The target was aminoglycoside N(6')-acetyltransferase type 1.

Target sequence: MTMFQDGGFLLFRRATLADVPVYARLRRELWNDDTLADHEQQIIDLLQKPETQSLILLAFSTNAACCGFAEASMRYDYVNGCTSSPVAFLEGIYVVPAERQRGVARGLVEQITHWARQNGCTELASDAELTNTDSLAMHRALGFDETERVIFFSKGLI

Starting minibinder: MSEEERELLDLLRRVMPPDDDEEQPVYVYDPDGTRYPLLVRPSDSDEELLAKMADAVAAAARRR

Structure prediction before any mutation:
Amino acid sequence: MTMFQDGGFLLFRRATLADVPVYARLRRELWNDDTLADHEQQIIDLLQKPETQSLILLAFSTNAACCGFAEASMRYDYVNGCTSSPVAFLEGIYVVPAERQRGVARGLVEQITHWARQNGCTELASDAELTNTDSLAMHRALGFDETERVIFFSKGLI
Amino acid sequence: MSEEERELLDLLRRVMPPDDDEEQPVYVYDPDGTRYPLLVRPSDSDEELLAKMADAVAAAARRR
């Protein structure tokens, strides 16, 4: 194995049931409105889906056991800003702060791209809240183009 | 065994939970960004893992 440069390997694989506790903790860093138990159940439910409909990736570096994750789904209905069907949709992506700027997010998206292409997709879509400047910057760095901004309105009737 | 080989083995062992011996695909990226798909299992020896990696490296070199 003499073809590698100095250290700094990254490894990516699908999540398994054994990963649920570690992954739930990471997942709550991204979506912090749910409890760990809620995250654990949501992950178990996602792992029941066919691999052609749902992908959960975990990232590992030589500096940390598990340093990031990404979730993608296959969407067959209309996706804002896209022109094809089905579309792979990046539902969430997270890298622990200590491992940022080391190519982890890029590797996660590249693996999702391989999955999307194998399932016949020509587009990968995502979304982010407009106030989440870190997520917006990450999407731009990963090569996503902004397509639409949406504003939701509601009127209370009581 | 080189420091790079030790780092790779440590990473691969960390990835594979010990609760069953099923083969699983993993994707290794070297510092240059080259992607190496592997099929690994917990029962693989260090020598078997390094051989699988060497085969993946040779396969990637043929595609270049």
């Amino acid at each position: 194995m003499t073809m590698f440069q100095d250290g700094g390997f990254l490894l990516f694989r699908r999540a398994t049931l054994a990963d649920v506790p570690v992954y739930a903790r990471l997942r709550r860093e991204l979506w912090n409105d749910d409890t760990l138990a809620d995250h654990e159940q949501q992950i178990i439910d996602l792992l029941q889906k066919p691999e052609t409909q749902s992908l959960i990736l975990l990232a590992f570096s030589t500096n940390a056991a598990c340093c990031g994750f990404a979730e993608a789904s296959m969407r067959y209905d209309y996706v804002n800003g896209c022109t094809s069907s089905p579309v792979a949709f990046l539902e969430g992506i997270y890298v622990v702060p200590a491992e940022r700027q080391r190519g982890v997010a890029r590797g996660l998206v590249e693996q999702i791209t391989h999955w999307a292409r194998q399932n016949g997709c020509t587009e990968l879509a995502s979304d982010a809240e407009l106030t989440n400047t870190d997520s917006l910057a990450m999407h731009r760095a990963l090569g996503f183009d902004e397509t639409e901004r949406v504003i939701f309105f509601s009127k209370g009737l009581i | 065994m080189s420091e790079e080989e030790r780092e790779l083995l440590d990473l691969l062992r960390r990835v594979m939970p010990p609760d069953d011996d099923e083969e699983q695909p993993v994707y290794v990226y070297d510092p240059d960004g080259t992607r190496y798909p592997l099929l690994v299992r917990p029962s693989d020896s260090d020598e078997e893992l390094l051989a699988k990696m060497a085969d993946a490296v040779a396969a990637a070199a043929r595609r270049r």

Every structure here was computed, and every verdict on binding came from a prediction rather than a measurement.

The first step, Y36M, scored level with the starting design. Position 36 lay on the binder's second strand, and neither tyrosine nor methionine made steady contact with the target there, so the ring apparently had little to contribute. The starting design remained the running best.

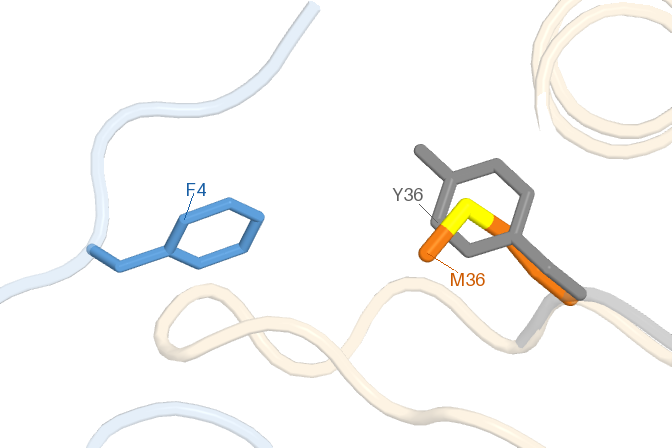
Y36M near the target's Phe4, with the old side chain in gray, the new one in orange and target residues in blue. These views use one predicted model apiece and draw its polar contacts as dashes; a bond that most other predictions lack is treated as absent in the text.

Step 2 combined Y27A and Y29I on the binder's first strand, and the modelled interface deteriorated. Both positions kept their backbone hydrogen bonds, to the target's Phe12 and Leu10 respectively, so the strand pairing survived. However, Ala27 lost the tyrosine's packing against Phe12, and Ile29, with no hydroxyl, gave up hydrogen bonds to the target's Glu110 and Gln111. Either loss could have mattered, and the pair was dropped.

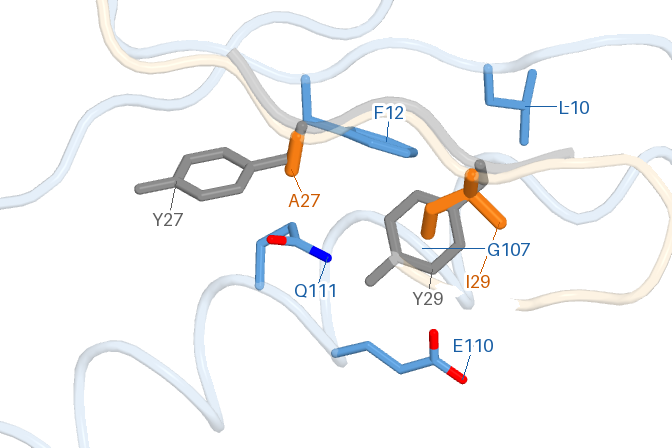
Y27A and Y29I beside the target's Leu10, Phe12, Glu110 and Gln111.

With R14M and R35N, step 3 left predicted binding about where it was. On the binder's first helix, Met14 rested against the target's Ala65 where the arginine had met Ala64. On the second strand, Arg35 had hydrogen-bonded to the target's Gln111 and leaned on His114, while the shorter asparagine only grazed Gln111. Neither arginine seemed essential, but the running best kept both.

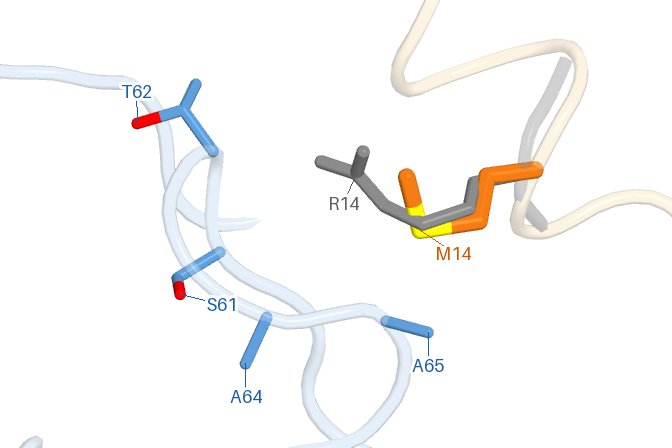
R14M beside the target's Ser61, Thr62, Ala64 and Ala65.

Step 4, E4A, was expected to give a stronger binder. Near the start of the first helix, Glu4 had lain against the target's Phe4 and Phe9 with its negative charge close to the target's Asp6. Alanine kept the contacts with both rings and also touched Asp6. Removing the repulsion probably let this end of the helix settle: the binder's Ser2 now reached the target's Thr2, Glu5 hydrogen-bonded to the backbone of Met3, and Glu7 met Gly7. This design became the running best.

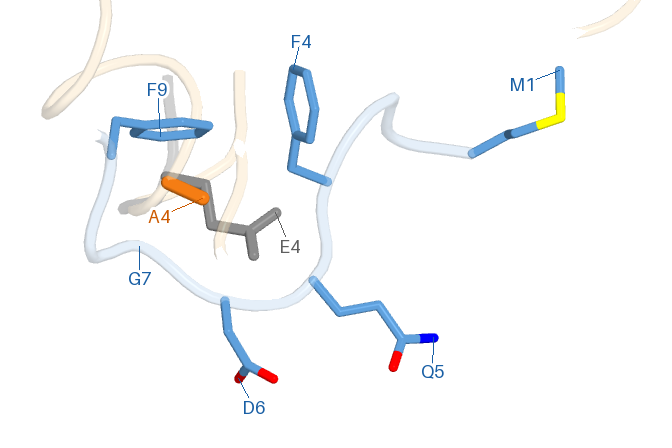
E4A among the target's Phe4, Asp6, Gly7 and Phe9.

R35V, in step 5, made no real difference to the score and was not kept. Valine could not reproduce the arginine's hydrogen bond to the target's Gln111, and it lost touch with His114. Because this replacement came alone, it was better evidence that those contacts were dispensable.

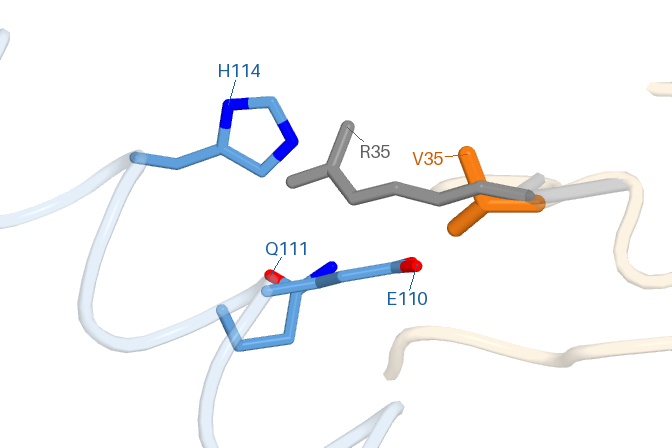
R35V near the target's Glu110, Gln111 and His114.

Step 6 paired V15E with Y29R and scored on a par with the running best, which stayed in place. At the end of the first helix, Glu15 kept the backbone hydrogen bond to the target's Arg13 and the contact with Phe60, but left the target's Leu11. Arg29 preserved the strand pairing and the packing on the target's Phe12, and traded the tyrosine's side-chain hydrogen bonds for a salt bridge to Glu110. That attraction may have offset both the lost bonds and the like charge of the target's nearby Arg106.

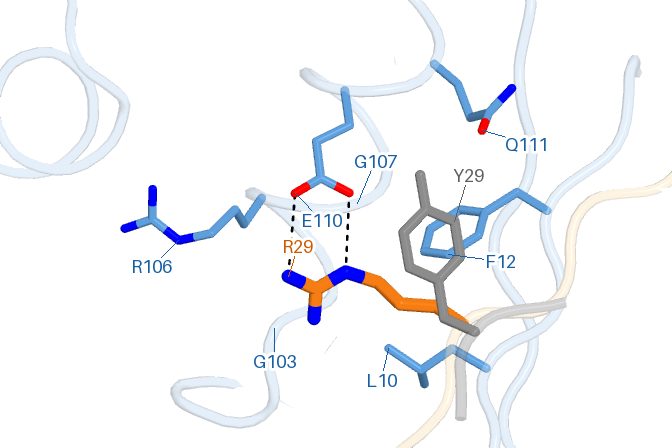
Y29R beside the target's Phe12, Arg106, Glu110 and Gln111.

L12Q and D30F came together in step 7, and the design was expected to be a far weaker binder. Gln12, on the first helix, still touched the target's Leu11, and Phe30, on the first strand, met Phe4 and Phe9 as the aspartate had. Yet the contacts gained by the binder's Ala4, Glu5 and Glu7 in step 4 disappeared. A polar group against a leucine could have been costly, as could a bulky ring displacing the helix, but this discarded pair could not separate the two.

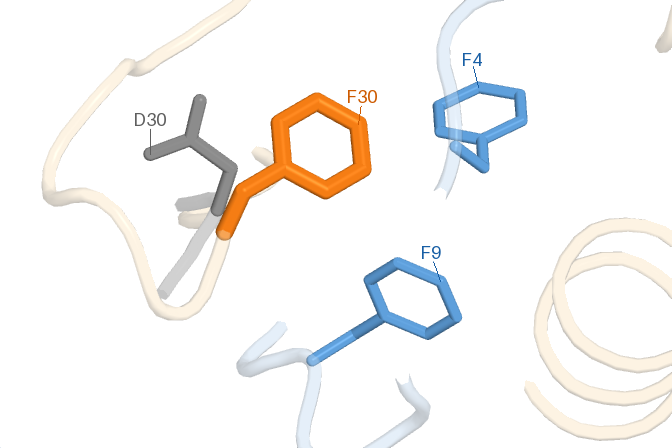
D30F against the target's Phe4 and Phe9.

Step 8, E5H with P31E, scored far below the running best. Glu5 had lain against the target's Thr2 and Met3 and hydrogen-bonded to the latter's backbone, while Pro31, in the loop after the first strand, had rested on the target's Gly8. Neither new residue held a steady contact, and the binder's Ser2, Ala4 and Glu7 lost contacts too. Giving up a rigid proline may also have loosened the turn. Both replacements were set aside.

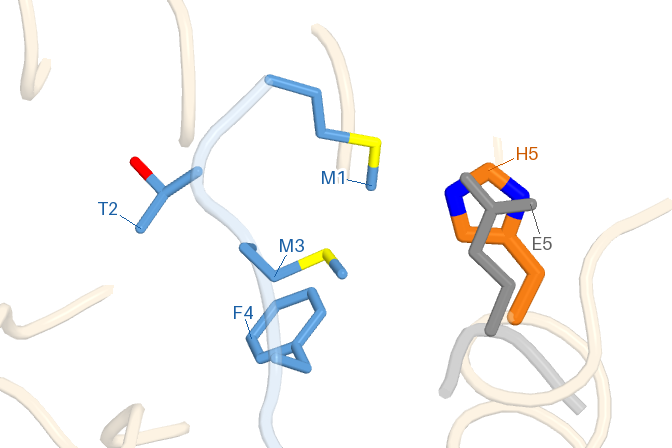
E5H near the target's Met1, Thr2, Met3 and Phe4.

In step 9, Y27T made the modelled interface deteriorate and was dropped. Threonine suits a strand, and it kept the backbone bond to the target's Phe12 while adding a hydrogen bond to Gln111. It no longer packed against Phe12, though, and the binder's Arg35 let go of Gln111. A small polar side chain apparently could not make up for the surface a tyrosine covered.

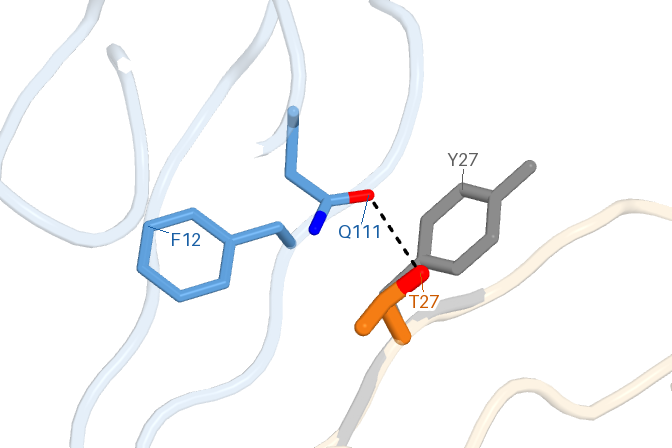
Y27T beside the target's Phe12 and Gln111.

The score held steady for P17D in step 10. In the loop following the first helix, the proline had touched the target's Arg13 and Thr16, whereas the aspartate merely brushed Ala18 and formed no salt bridge with Arg13. This edge of the interface seemed forgiving, and the running best was unchanged.

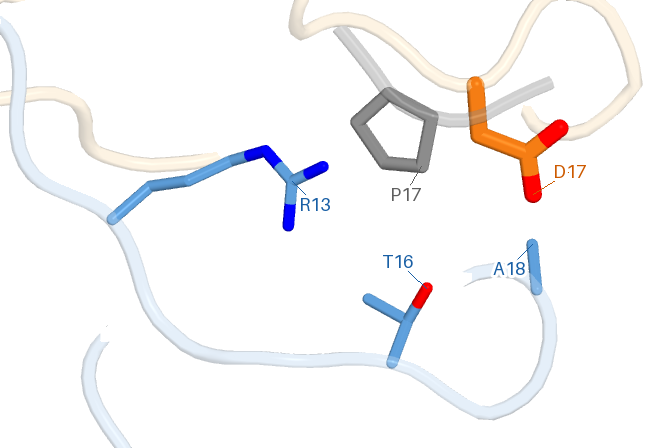
P17D near the target's Arg13, Thr16 and Ala18.

Y29W, step 11, was expected to be a weaker binder and was not kept. The larger ring retained the target's Phe12 and Glu110 as neighbours and spread onto Arg106 and Gly107, but the tyrosine's hydrogen bonds to Glu110 and Gln111 vanished. The binder's Arg35 also lost its contacts. Taken with the isoleucine and arginine tried earlier, this suggested that a polar link to the target's helix mattered more at position 29 than extra bulk.

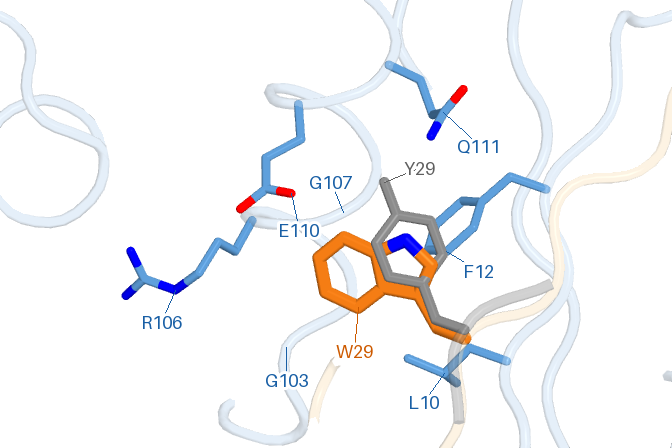
Y29W among the target's Phe12, Arg106, Gly107, Glu110 and Gln111.

Step 12 introduced A4R and E5R, and scored below the running best. Arg4 hydrogen-bonded to the backbone of the target's Gly7 and still met Phe9, but lost Phe4 and made no salt bridge with Asp6. Arg5 found no steady partner, and the binder's Glu7 came away from the target's Gly7 and Gly8. Long, positive side chains seemed a poor fit for this loop, although neither could be blamed alone. The pair was dropped.

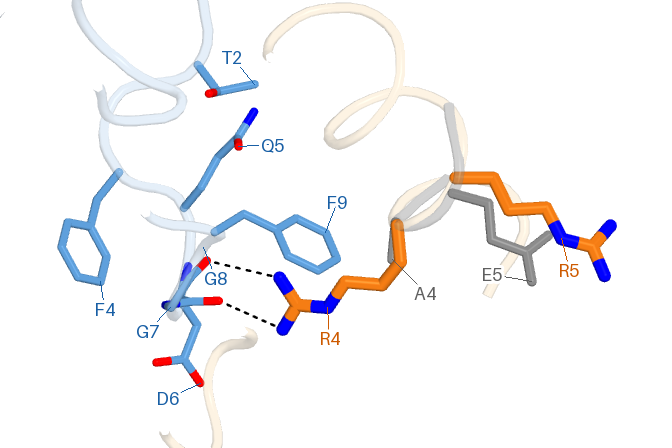
A4R and E5R along the target's Thr2, Phe4, Asp6, Gly7 and Phe9.

With L12I and V15A in step 13, the modelled interface improved. Ile12 touched the target's Leu11 as the leucine had, and Ala15 kept the valine's contacts with Leu11 and Phe60 and its backbone bond to Arg13. The changes lay nearby: the binder's Leu11 reached the target's Leu10, and Arg14 reached Ala65, while Ser2 lost Thr2 and Glu5 lost Met3. Reshaping these nonpolar side chains may have seated the helix more snugly, though neither was tested alone. Both joined E4A in the new running best.

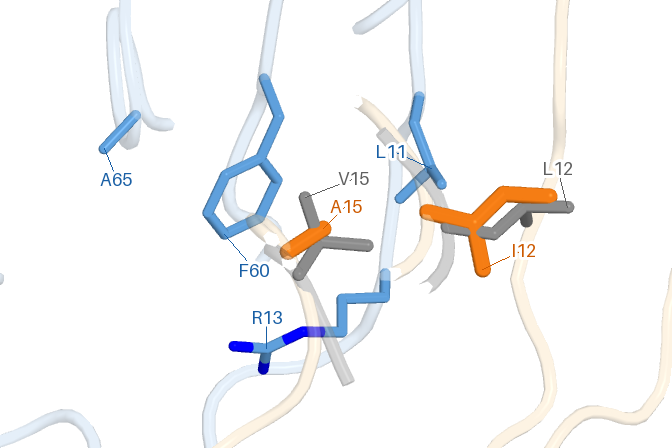
L12I and V15A beside the target's Leu11, Arg13, Phe60 and Ala65.

Step 14, D32E, scored much the same as the running best and was not adopted. It lengthened an acidic side chain in the loop between the binder's strands, with no steady target contact before or after.

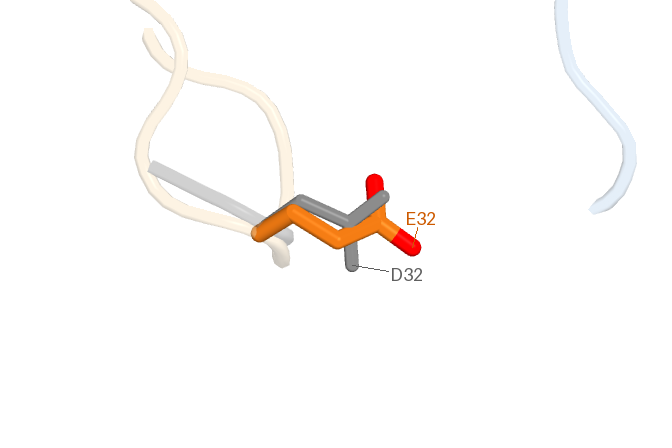
D32E, with no target residue close enough to be drawn.

Predicted binding was also unmoved by E22D in step 15. Neither acid engaged the target from this loop ahead of the first strand. Elsewhere, the binder's Arg14 lost a hydrogen bond to the backbone of the target's Ser61, at no evident cost. The running best kept Glu22.

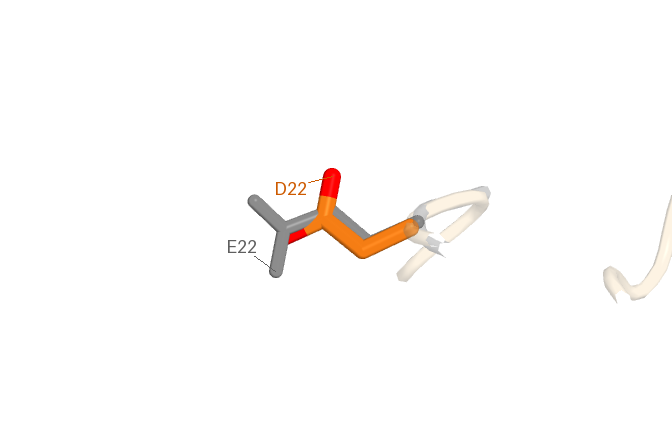
E22D, with no target residue within drawing range.

Step 16 combined D32E with R35L and came out even with the running best, so neither was carried forward. Glu32 again stayed clear of the target, and Leu35 only skimmed the target's Gln111 and His114. Like asparagine and valine, leucine gave up the arginine's hydrogen bond without an apparent penalty.

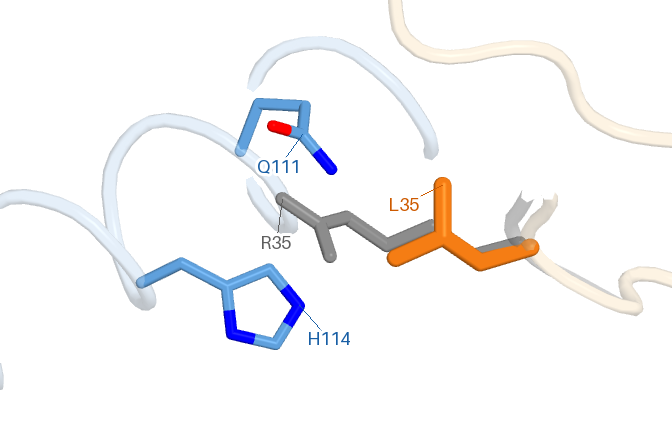
R35L near the target's Gln111 and His114.

For E23P, step 17, the modelled interface neither improved nor deteriorated. Proline removed a charge and would be expected to stiffen the loop before the first strand, but neither residue had a steady partner on the target. The running best stood.

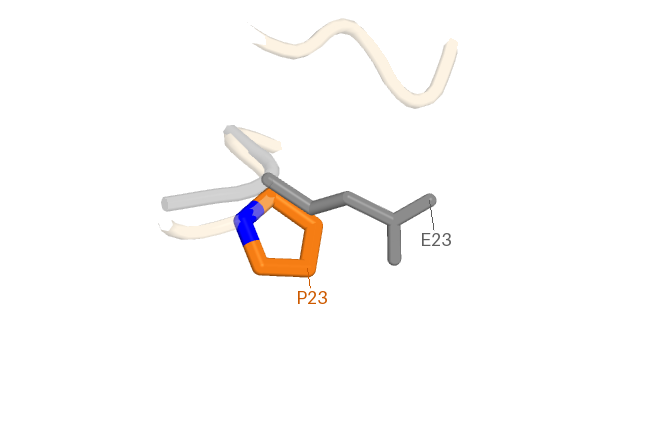
E23P, too far from the target for any of its residues to be drawn.

L11D and R35H, in step 18, scored far below the running best and were discarded. The binder's Leu11 had nestled among the target's Phe9, Leu10, Leu11, Phe60, Ser61 and Thr62, and the aspartate kept only Thr62. His35 made glancing contact with the target's Glu110 and Gln111. Since position 35 had tolerated other replacements, the likelier cause was Asp11, which put a charge at a largely hydrophobic patch and left it poorly filled.

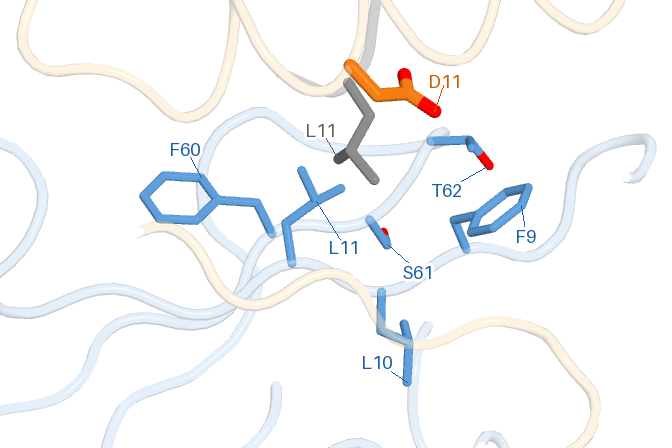
L11D among the target's Phe9, Leu10, Leu11, Phe60, Ser61 and Thr62.

Step 19, Y27F with Y36I, was expected to give a weaker binder and was not kept. Phe27 retained the backbone bond to the target's Phe12 and the packing on Gln111, so its contacts did not explain the decline. In this running best, Tyr36 touched the target's Phe4, a contact that isoleucine lost, and the binder's Val28 also slipped off the target's Phe9. Those losses may have contributed, but a role for the missing hydroxyl at position 27 could not be excluded.

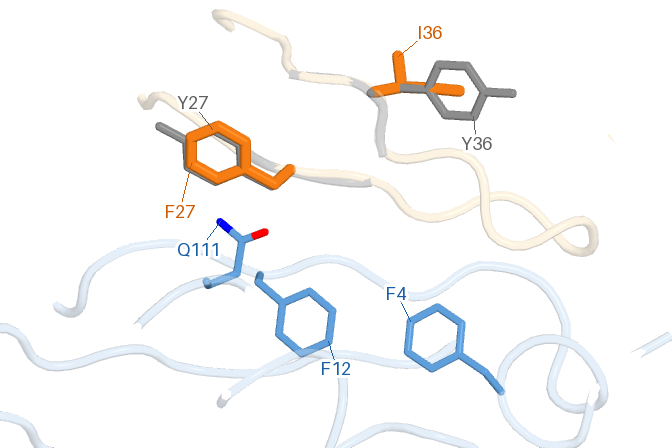
Y27F and Y36I with the target's Phe4, Phe12 and Gln111.

The best design overall was the one from step 13, carrying E4A, L12I and V15A. It scored far above the starting design, and its interface was predicted with confidence.

Final sequence: MSEAERELLDLIRRAMPPDDDEEQPVYVYDPDGTRYPLLVRPSDSDEELLAKMADAVAAAARRR

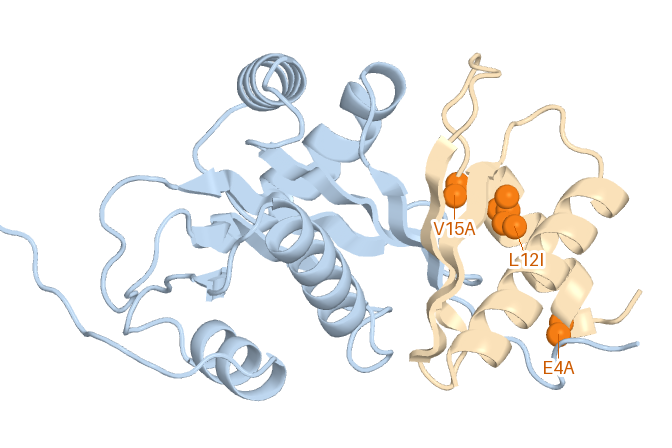
The final complex, with the target in pale blue, the binder in pale orange and the side chains that differ from the start as orange spheres.

The predictions favored a binder that paired a strand with the target's Leu10 and Phe12 and laid a helix over the hydrophobic surface of Phe9, Leu11 and Phe60. On that helix, they favored leucine at position 11, with isoleucine at 12 and alanine at 15 as a pair. Beside the target's Asp6, a small, uncharged residue at binder position 4 scored above glutamate.

On the binder's strand, no replacement matched tyrosine at position 27, although only threonine was tested alone. Position 29 appeared to need a side chain that could cover the target's Phe12 and make a polar link to Glu110 or Gln111, as tyrosine did and as arginine did in a paired replacement.

The predictions argued against charged or polar residues at binder positions 11 and 12, a bulky ring at 30, arginines at 4 and 5, and giving up Glu5 and Pro31 together, with the caveat that all of these came from paired replacements. Position 35 and loop positions 17, 22, 23 and 32 tolerated change, but offered no predicted gain.